Interviewer: The target is a type-1 domain of human thyroglobulin: PTTCEKSRTSGLLSSWKQARSQENPSPKDLFVPACLETGEYARLQASGAGTWCVDPASGEELRPGSSSSAQC

The starting design is an 89-residue minibinder: SSKLAGIYTFLAIAFGGNAIAPPHGSPEAKRYAEYRRRIADKMEKKPLSEAQSDRVDDLLKERDNRQIDRGPLTDEALADIILDAIDEV

Backbone model:
């Protein structure tokens, strides 16, 4: 599995654990990256805190706080 | 119950995608909606029992331990784990 796929699995496990233990979990406290079918990060990521653009290979945020879809 | 709300929030995270929500009517949107519908139907508006939740934990841990042999946790595999846990208890 790719870095994105490992991170997604880890995030889903954390999200599940939170769902079991919390009555109303907040989506903005959870990060579950979106992966392309190729296994790379989708360029546009989303969470309860907003959207941002990442490098497809590394998942590194390109512009903190940016939501520009043109860069994604 | 509030536990029910928690599981629905998890399903939205898992099957709504972390990218911008798929366009209405797209194949991805239809697939995700089908996973959510199948799980919700089997839940019958009840939260998962503690035994069902423990079974999901076990299956997820087993799947995570077997990533090298089975590849990544796909959306389909996740849906199957949840559906299987509901059916088995």
């Amino acid at each position: 599995p790719t870095t994105c796929e490992k991170s997604r699995t880890s995030g889903l496990l954390s999200s599940w654990k939170q769902a079991r233990s919390q009555e109303n979990p907040s989506p903005k406290d959870l990060f579950v990256p979106a992966c392309l079918e190729t296994g790379e990060y989708a360029r546009l990521q989303a969470s309860g805190a907003g959207t941002w653009c990442v490098d497809p290979a590394s998942g590194e945020e390109l512009r903190p706080g940016s939501s520009s879809s043109a860069q994604c | 119950s509030s536990k029910l709300a928690g599981i629905y929030t998890f399903l939205a995270i898992a099957f709504g995608g972390n990218a911008i929500a798929p366009p209405h009517g797209s194949p991805e949107a239809k697939r995700y909606a089908e996973y959510r519908r199948r799980i919700a139907d089997k839940m019958e508006k009840k939260p998962l029992s503690e035994a069902q939740s423990d079974r999901v934990d076990d299956l997820l841990k087993e799947r995570d331990n077997r990533q090298i042999d089975r590849g990544p946790l796909t959306d389909e595999a996740l849906a199957d784990i949840i559906l299987d846990a509901i059916d088995e208890v």

What does the site look like?

Designer: A helical stretch of the target offers hydrophobic L12, L13 and W16 between positively charged R8 and R20. Binder helices 1, 3 and 4 cover it, with acidic side chains meeting both arginines. Every structure and binding effect here is inferred by computation rather than observed.

Interviewer: Binder F10, in helix 1, rests on target S15 and W16; N65, in helix 3, has no steady partner. Should F10->Y + N65->W go into affinity maturation?

Designer: Optional; predicted binding is about the same, so the parent sequence stays. Y10 hydrogen-bonds to the target's L12 backbone and W65 meets target T9, without evident benefit.

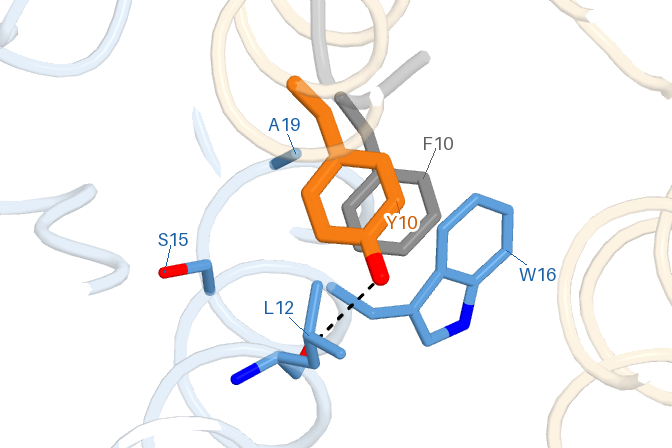
F10->Y beside target L12, S15, W16 and A19, with the old side chain gray, the new one orange and target residues blue. Dashes in these pictures mark polar contacts in a single prediction; the text counts only contacts that most of the models share.

Interviewer: Binder loop residue I20 touches target L44, while helix 3's S53 and V56 touch target R20 and W16 respectively. Which way, if any, would I20->V + S53->Y + V56->W move binding?

Designer: Sharply downward, in the prediction. The mutant has no reliable placement. Two large rings may crowd the interface, but no change is tested alone.

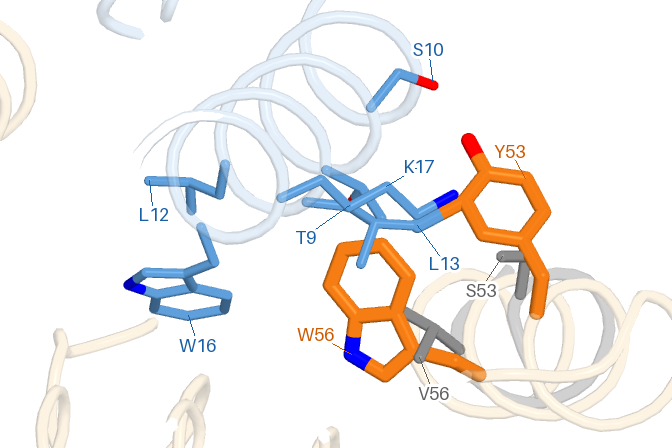
S53->Y + V56->W near target L12, L13, W16 and K17, with the old binder laid onto the new pose.

Interviewer: I13, in binder helix 1, lies against target V32. Would I13->F be worth keeping?

Designer: No, predicted binding declines. F13 meets target P25, P27 and L30 instead, and the binder shifts, losing E50's salt bridge to target R20. The ring probably fits poorly in the isoleucine's space.

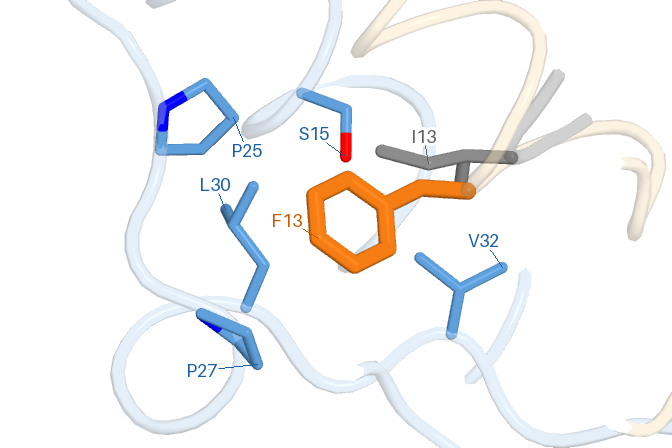
I13->F with target P25, P27, L30 and V32.

Interviewer: Binder G6 in helix 1 grazes target A19, D64 in helix 3 has no stable contact, and L78 in helix 4 covers target L12. Should G6->F + D64->I + L78->A go forward?

Designer: No; it is predicted to undermine binding badly. No convincing pose emerges. Added bulk at position 6 or lost packing at 78 could be responsible.

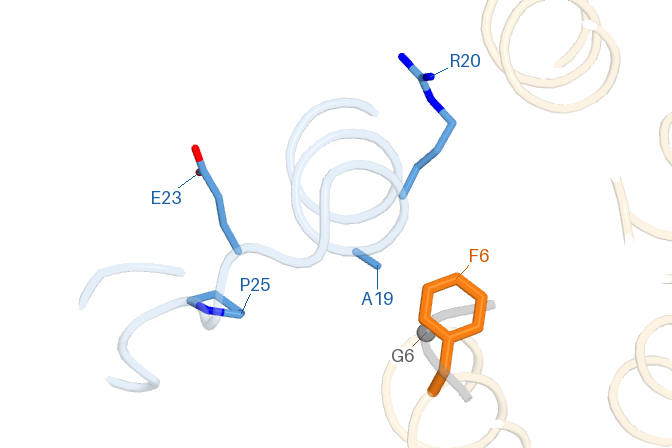
G6->F with target A19, R20, E23 and P25.

Interviewer: Binder A14, in helix 1, hydrogen-bonds through its backbone to target R8. In the binder's loops, S2 lacks a partner and N18 brushes target A46. Where would S2->M + A14->F + N18->I take binding?

Designer: Far downward, as computed. The binder's placement becomes uncertain, so contacts cannot say which hydrophobic replacement hurts.

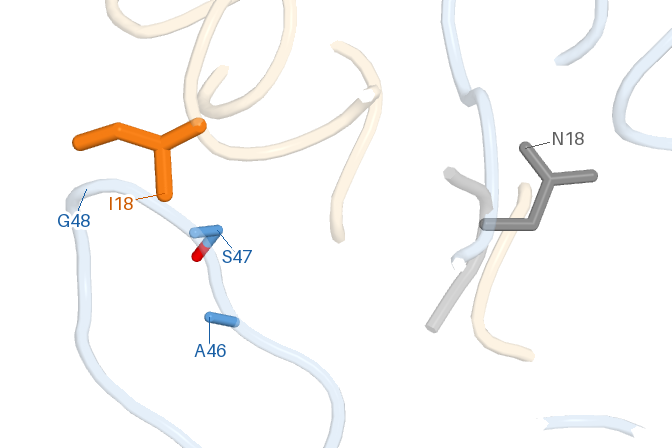
N18->I near target A46, S47 and G48, with the old binder overlaid on the new pose.

Interviewer: With binder A14 still at target R8, and S53 at target R20, would A14->Y + S53->L be worth adopting?

Designer: No, modelled binding declines. Y14 hydrogen-bonds to target R8 and touches L12 and V32, while L53 meets target W16 and R20. The pose shifts, however, and binder I13 and L60 lose contacts, suggesting that the extra bulk displaces existing packing.

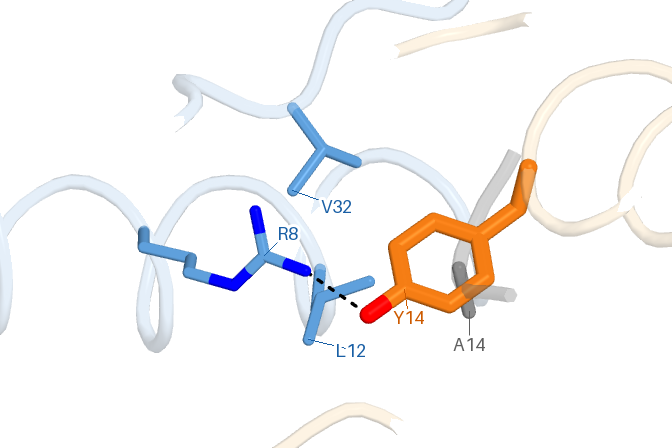
A14->Y with target R8, L12 and V32.

Interviewer: Should F10->L, replacing the binder's ring against target S15 and W16, go into maturation?

Designer: No; it is expected to weaken binding. Leucine keeps those partners, but the binder moves, losing I13's contact with target V32 and A14's bond to target R8. An aromatic ring may seat helix 1 better.

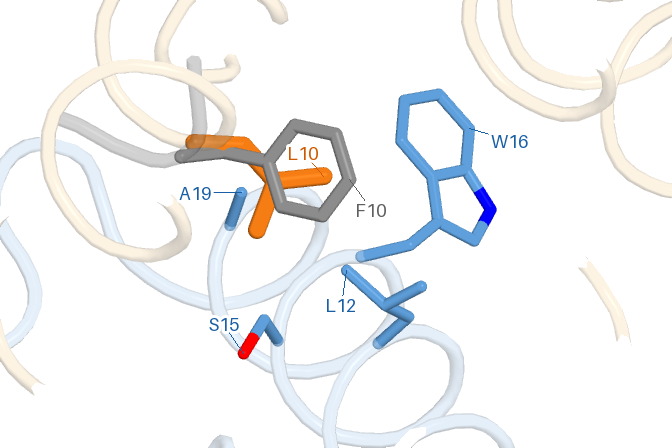
F10->L with target L12, S15, W16 and A19.

Interviewer: Binder T9, in helix 1, touches target P25, while S2 and D64 hold nothing steadily. In what direction would S2->K + T9->R + D64->M move binding?

Designer: Upward, by prediction, and this mutant becomes the parent sequence. In a shifted pose, M64 lies against target T9 and L13, R9 only skims the target, and K2 stays free. Replacing a charge with methionine beside a leucine plausibly helps, though the credit cannot be divided.

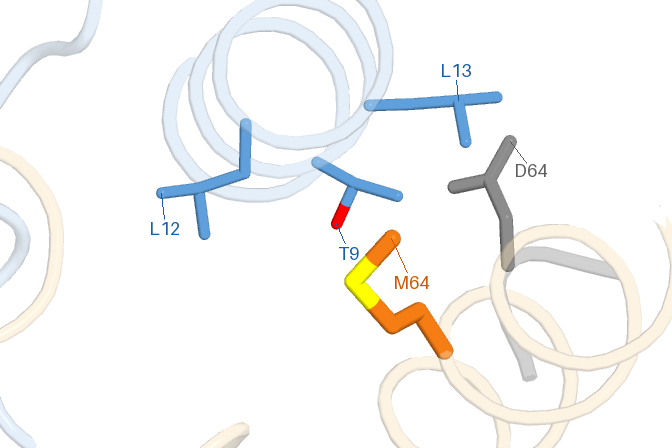
D64->M near target T9, L12 and L13, with the old binder superimposed on the new pose.

Interviewer: Binder K61, in helix 3, now touches target L13. Would K61->N be worth keeping?

Designer: Not especially; predicted binding barely changes, and the parent sequence stands. N61 also touches target L13, so that contact apparently needs neither lysine's length nor its charge.

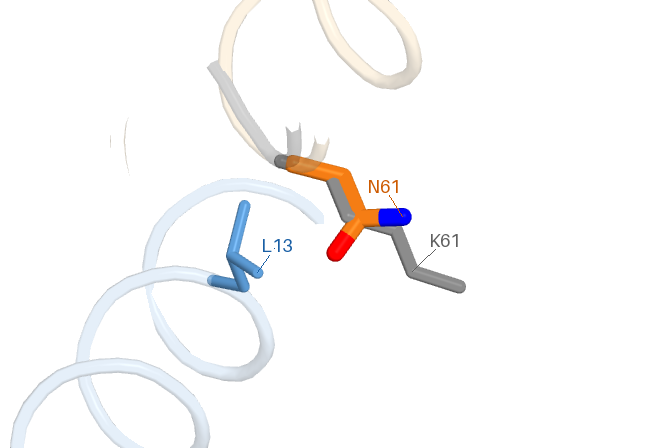
K61->N with target L13.

Interviewer: Binder F10 now sits against target L12, S15 and W16. Should F10->Y go forward alone?

Designer: Yes; it boosts predicted binding and joins the parent sequence. Y10 keeps those contacts, reaches target A19 and hydrogen-bonds to the target's L12 backbone. The hydroxyl probably anchors the ring. That bond also forms in the neutral first mutant, so its value seems to depend on the surrounding sequence.

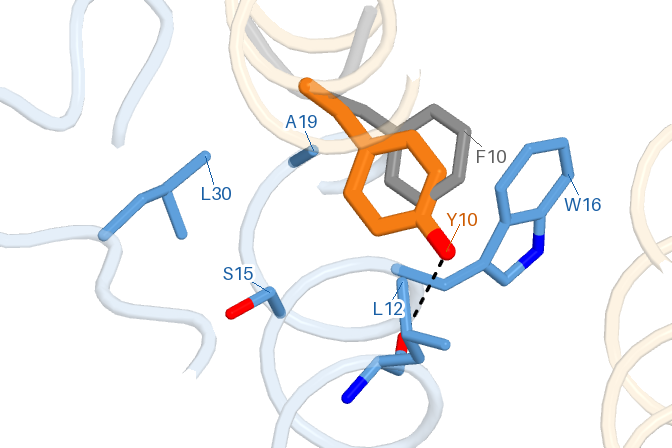
F10->Y with target L12, S15, W16, A19 and L30.

Interviewer: Binder K61 rests on target L13, and N65 grazes target T9. Which way would K61->N + N65->W move binding?

Designer: Upward, as modelled, and both changes are carried forward. N61 keeps its partner, while W65 spreads across target K6, T9, S10 and L13. Since K61->N alone is neutral in the earlier parent sequence, the broad ring is the likelier contributor. In the first mutant it reaches only target T9, perhaps because that binder sits differently.

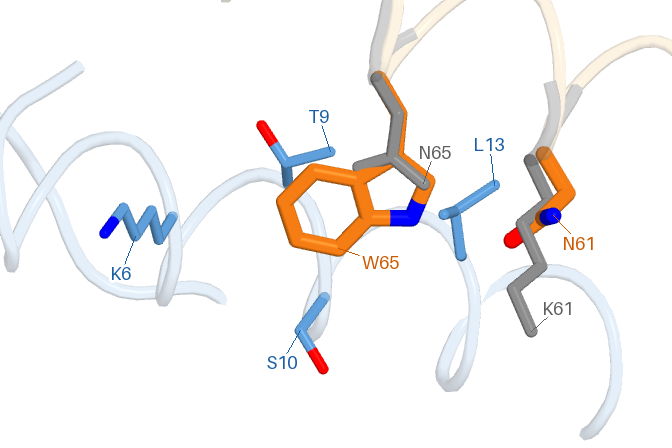
K61->N + N65->W with target K6, T9, S10 and L13.

Interviewer: Binder A5, in helix 1, brushes target E23, while Y10 and W65 hold the contacts just described. Would A5->S + Y10->F + W65->S be worth adopting?

Designer: No, predicted binding falls steeply. S5 has no lasting contact, F10 lacks the bond to target L12, and S65 hardly reaches target T9. Losing both hydroxyl and indole is the likely cause.

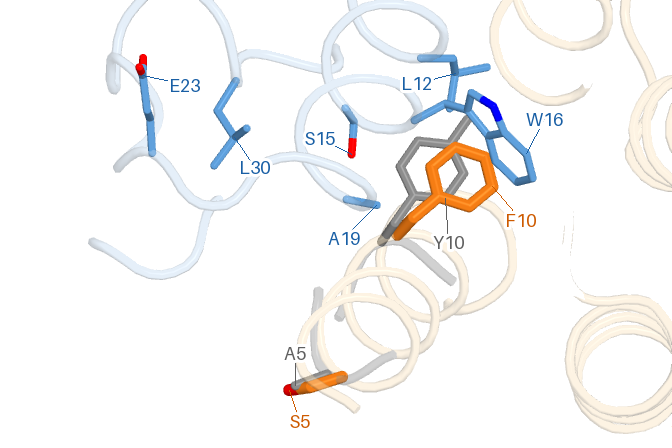
Y10->F + A5->S with target L12, S15, W16, A19 and E23.

Interviewer: Should W65->E, replacing the binder's ring over target K6, T9, S10 and L13, enter maturation?

Designer: No; it severely undermines computed binding. E65 just brushes target L13, and binder Y10 loses its hydrogen bond to target L12. This isolates position 65 and suggests that the patch suits a broad ring much better than a charge.

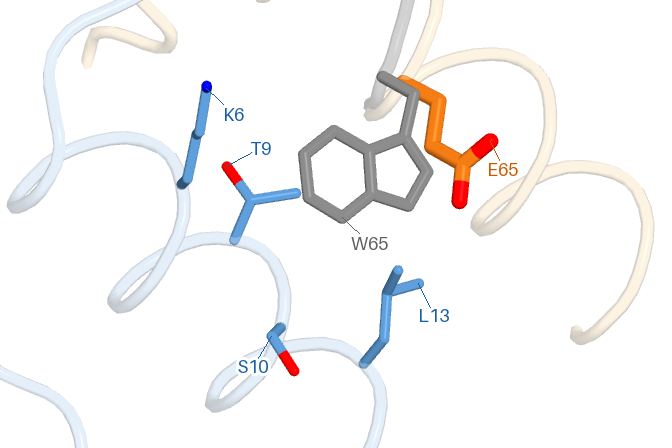
W65->E with target K6, T9, S10 and L13.

Interviewer: Binder A14 now skims target L12, and S53 touches target R20. D57, in binder helix 3, hydrogen-bonds to target W16, touches K17 and forms a salt bridge with R20. Where would A14->W + S53->D + D57->E send binding?

Designer: Downward, in the prediction. W14 meets target L12, S15 and W16, and D53 stays against target R20. E57 keeps the salt bridge but loses the hydrogen bond. The longer acid or the bulk at 14 may disturb the fit around target W16.

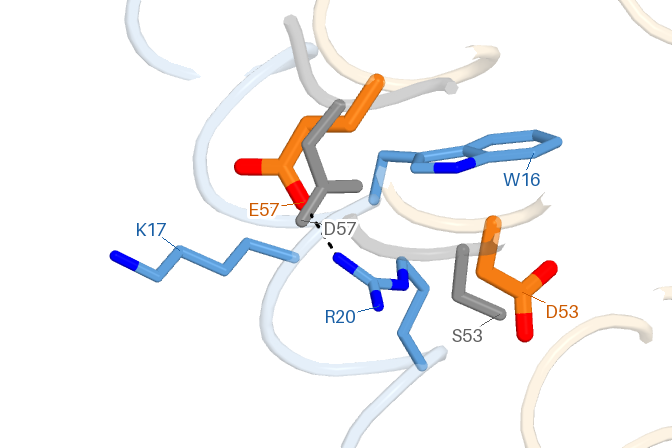
D57->E + S53->D with target W16, K17 and R20.

Interviewer: Would I20->F, at the binder's loop contact with target L44, be worth keeping?

Designer: Not especially; expected binding hardly moves, so I20 stays. F20 meets target A42 instead. Hydrogen bonds appear elsewhere as binder D75 loses its salt bridge to target R8, possibly an even trade.

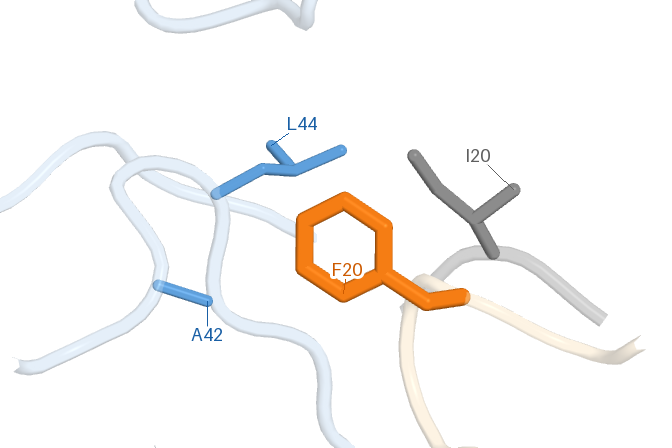
I20->F with target A42 and L44.

Interviewer: In the binder's loops, K2 grazes target E23 and N18 lies against target A34. Should K2->Y + N18->W go forward?

Designer: No; predicted binding slips slightly. Y2 reaches target R20 and W18 covers target A46, S47 and G48, but binder R9, Y10 and A19 each lose a contact. The new packing may not quite repay those losses.

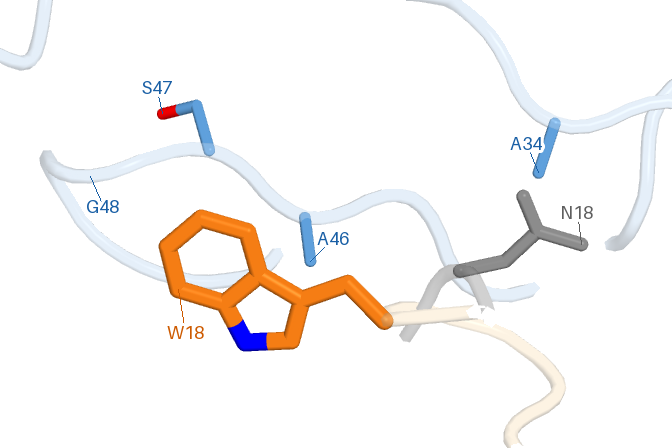
N18->W with target A34, A46, S47 and G48.

Interviewer: Binder S53 touches target R20, D57 engages target W16, K17 and R20, and helix 4's I82 rests on target W16. Which way would S53->D + D57->Y + I82->M move binding?

Designer: Neither way; modelled binding stays about level, and the parent sequence remains. Y57 lies against target L13 and K17, and M82 keeps target W16. D53 forms a salt bridge with target R20, perhaps helping offset those lost from binder positions 50, 54 and 57.

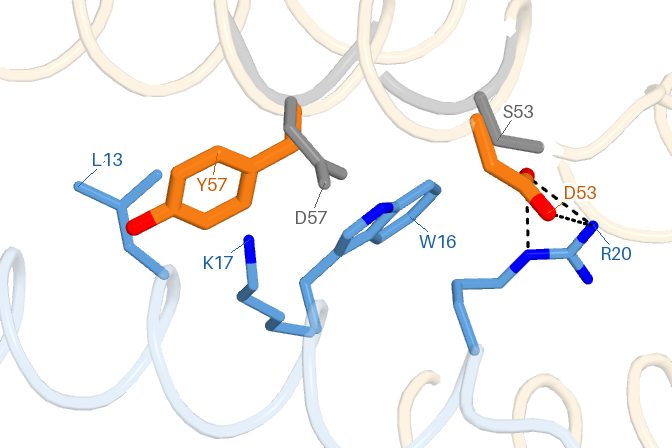
D57->Y + S53->D with target L13, W16, K17 and R20.

Interviewer: Which design comes out best overall?

Designer: The one carrying S2->K + T9->R + F10->Y + K61->N + D64->M + N65->W. It is predicted to bind far better than the start, with a confidently modelled interface. Its sequence is: SKKLAGIYRYLAIAFGGNAIAPPHGSPEAKRYAEYRRRIADKMEKKPLSEAQSDRVDDLLNERMWRQIDRGPLTDEALADIILDAIDEV

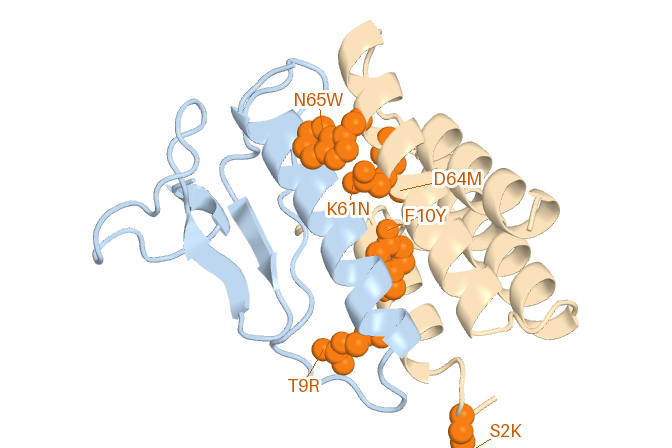
The final complex, with the target pale blue, the binder pale orange and side chains that differ from the start as orange spheres.

Interviewer: What does this target want from a binder?

Designer: The predictions favor two aromatic anchors in this pose: tyrosine at binder position 10, bonding to the target's L12 backbone, and tryptophan at 65, spanning target K6, T9, S10 and L13. They also favor hydrophobic cover, with binder I7, M43, V56, L60 and I82 around target W16, M64 on target L13, L78 on target L12, and I13 on target L30 and V32. Acids complete the interface: binder E50, D54 and D57 face target R20, and D75 faces target R8, although that arrangement appears flexible.

The predictions disfavor leucine at binder position 10, phenylalanine at 13, and glutamate or probably serine at 65. Large rings at 6, 14 and 56 are suspect, though seen only alongside other changes, and larger rings in the binder's loops bring no predicted gain.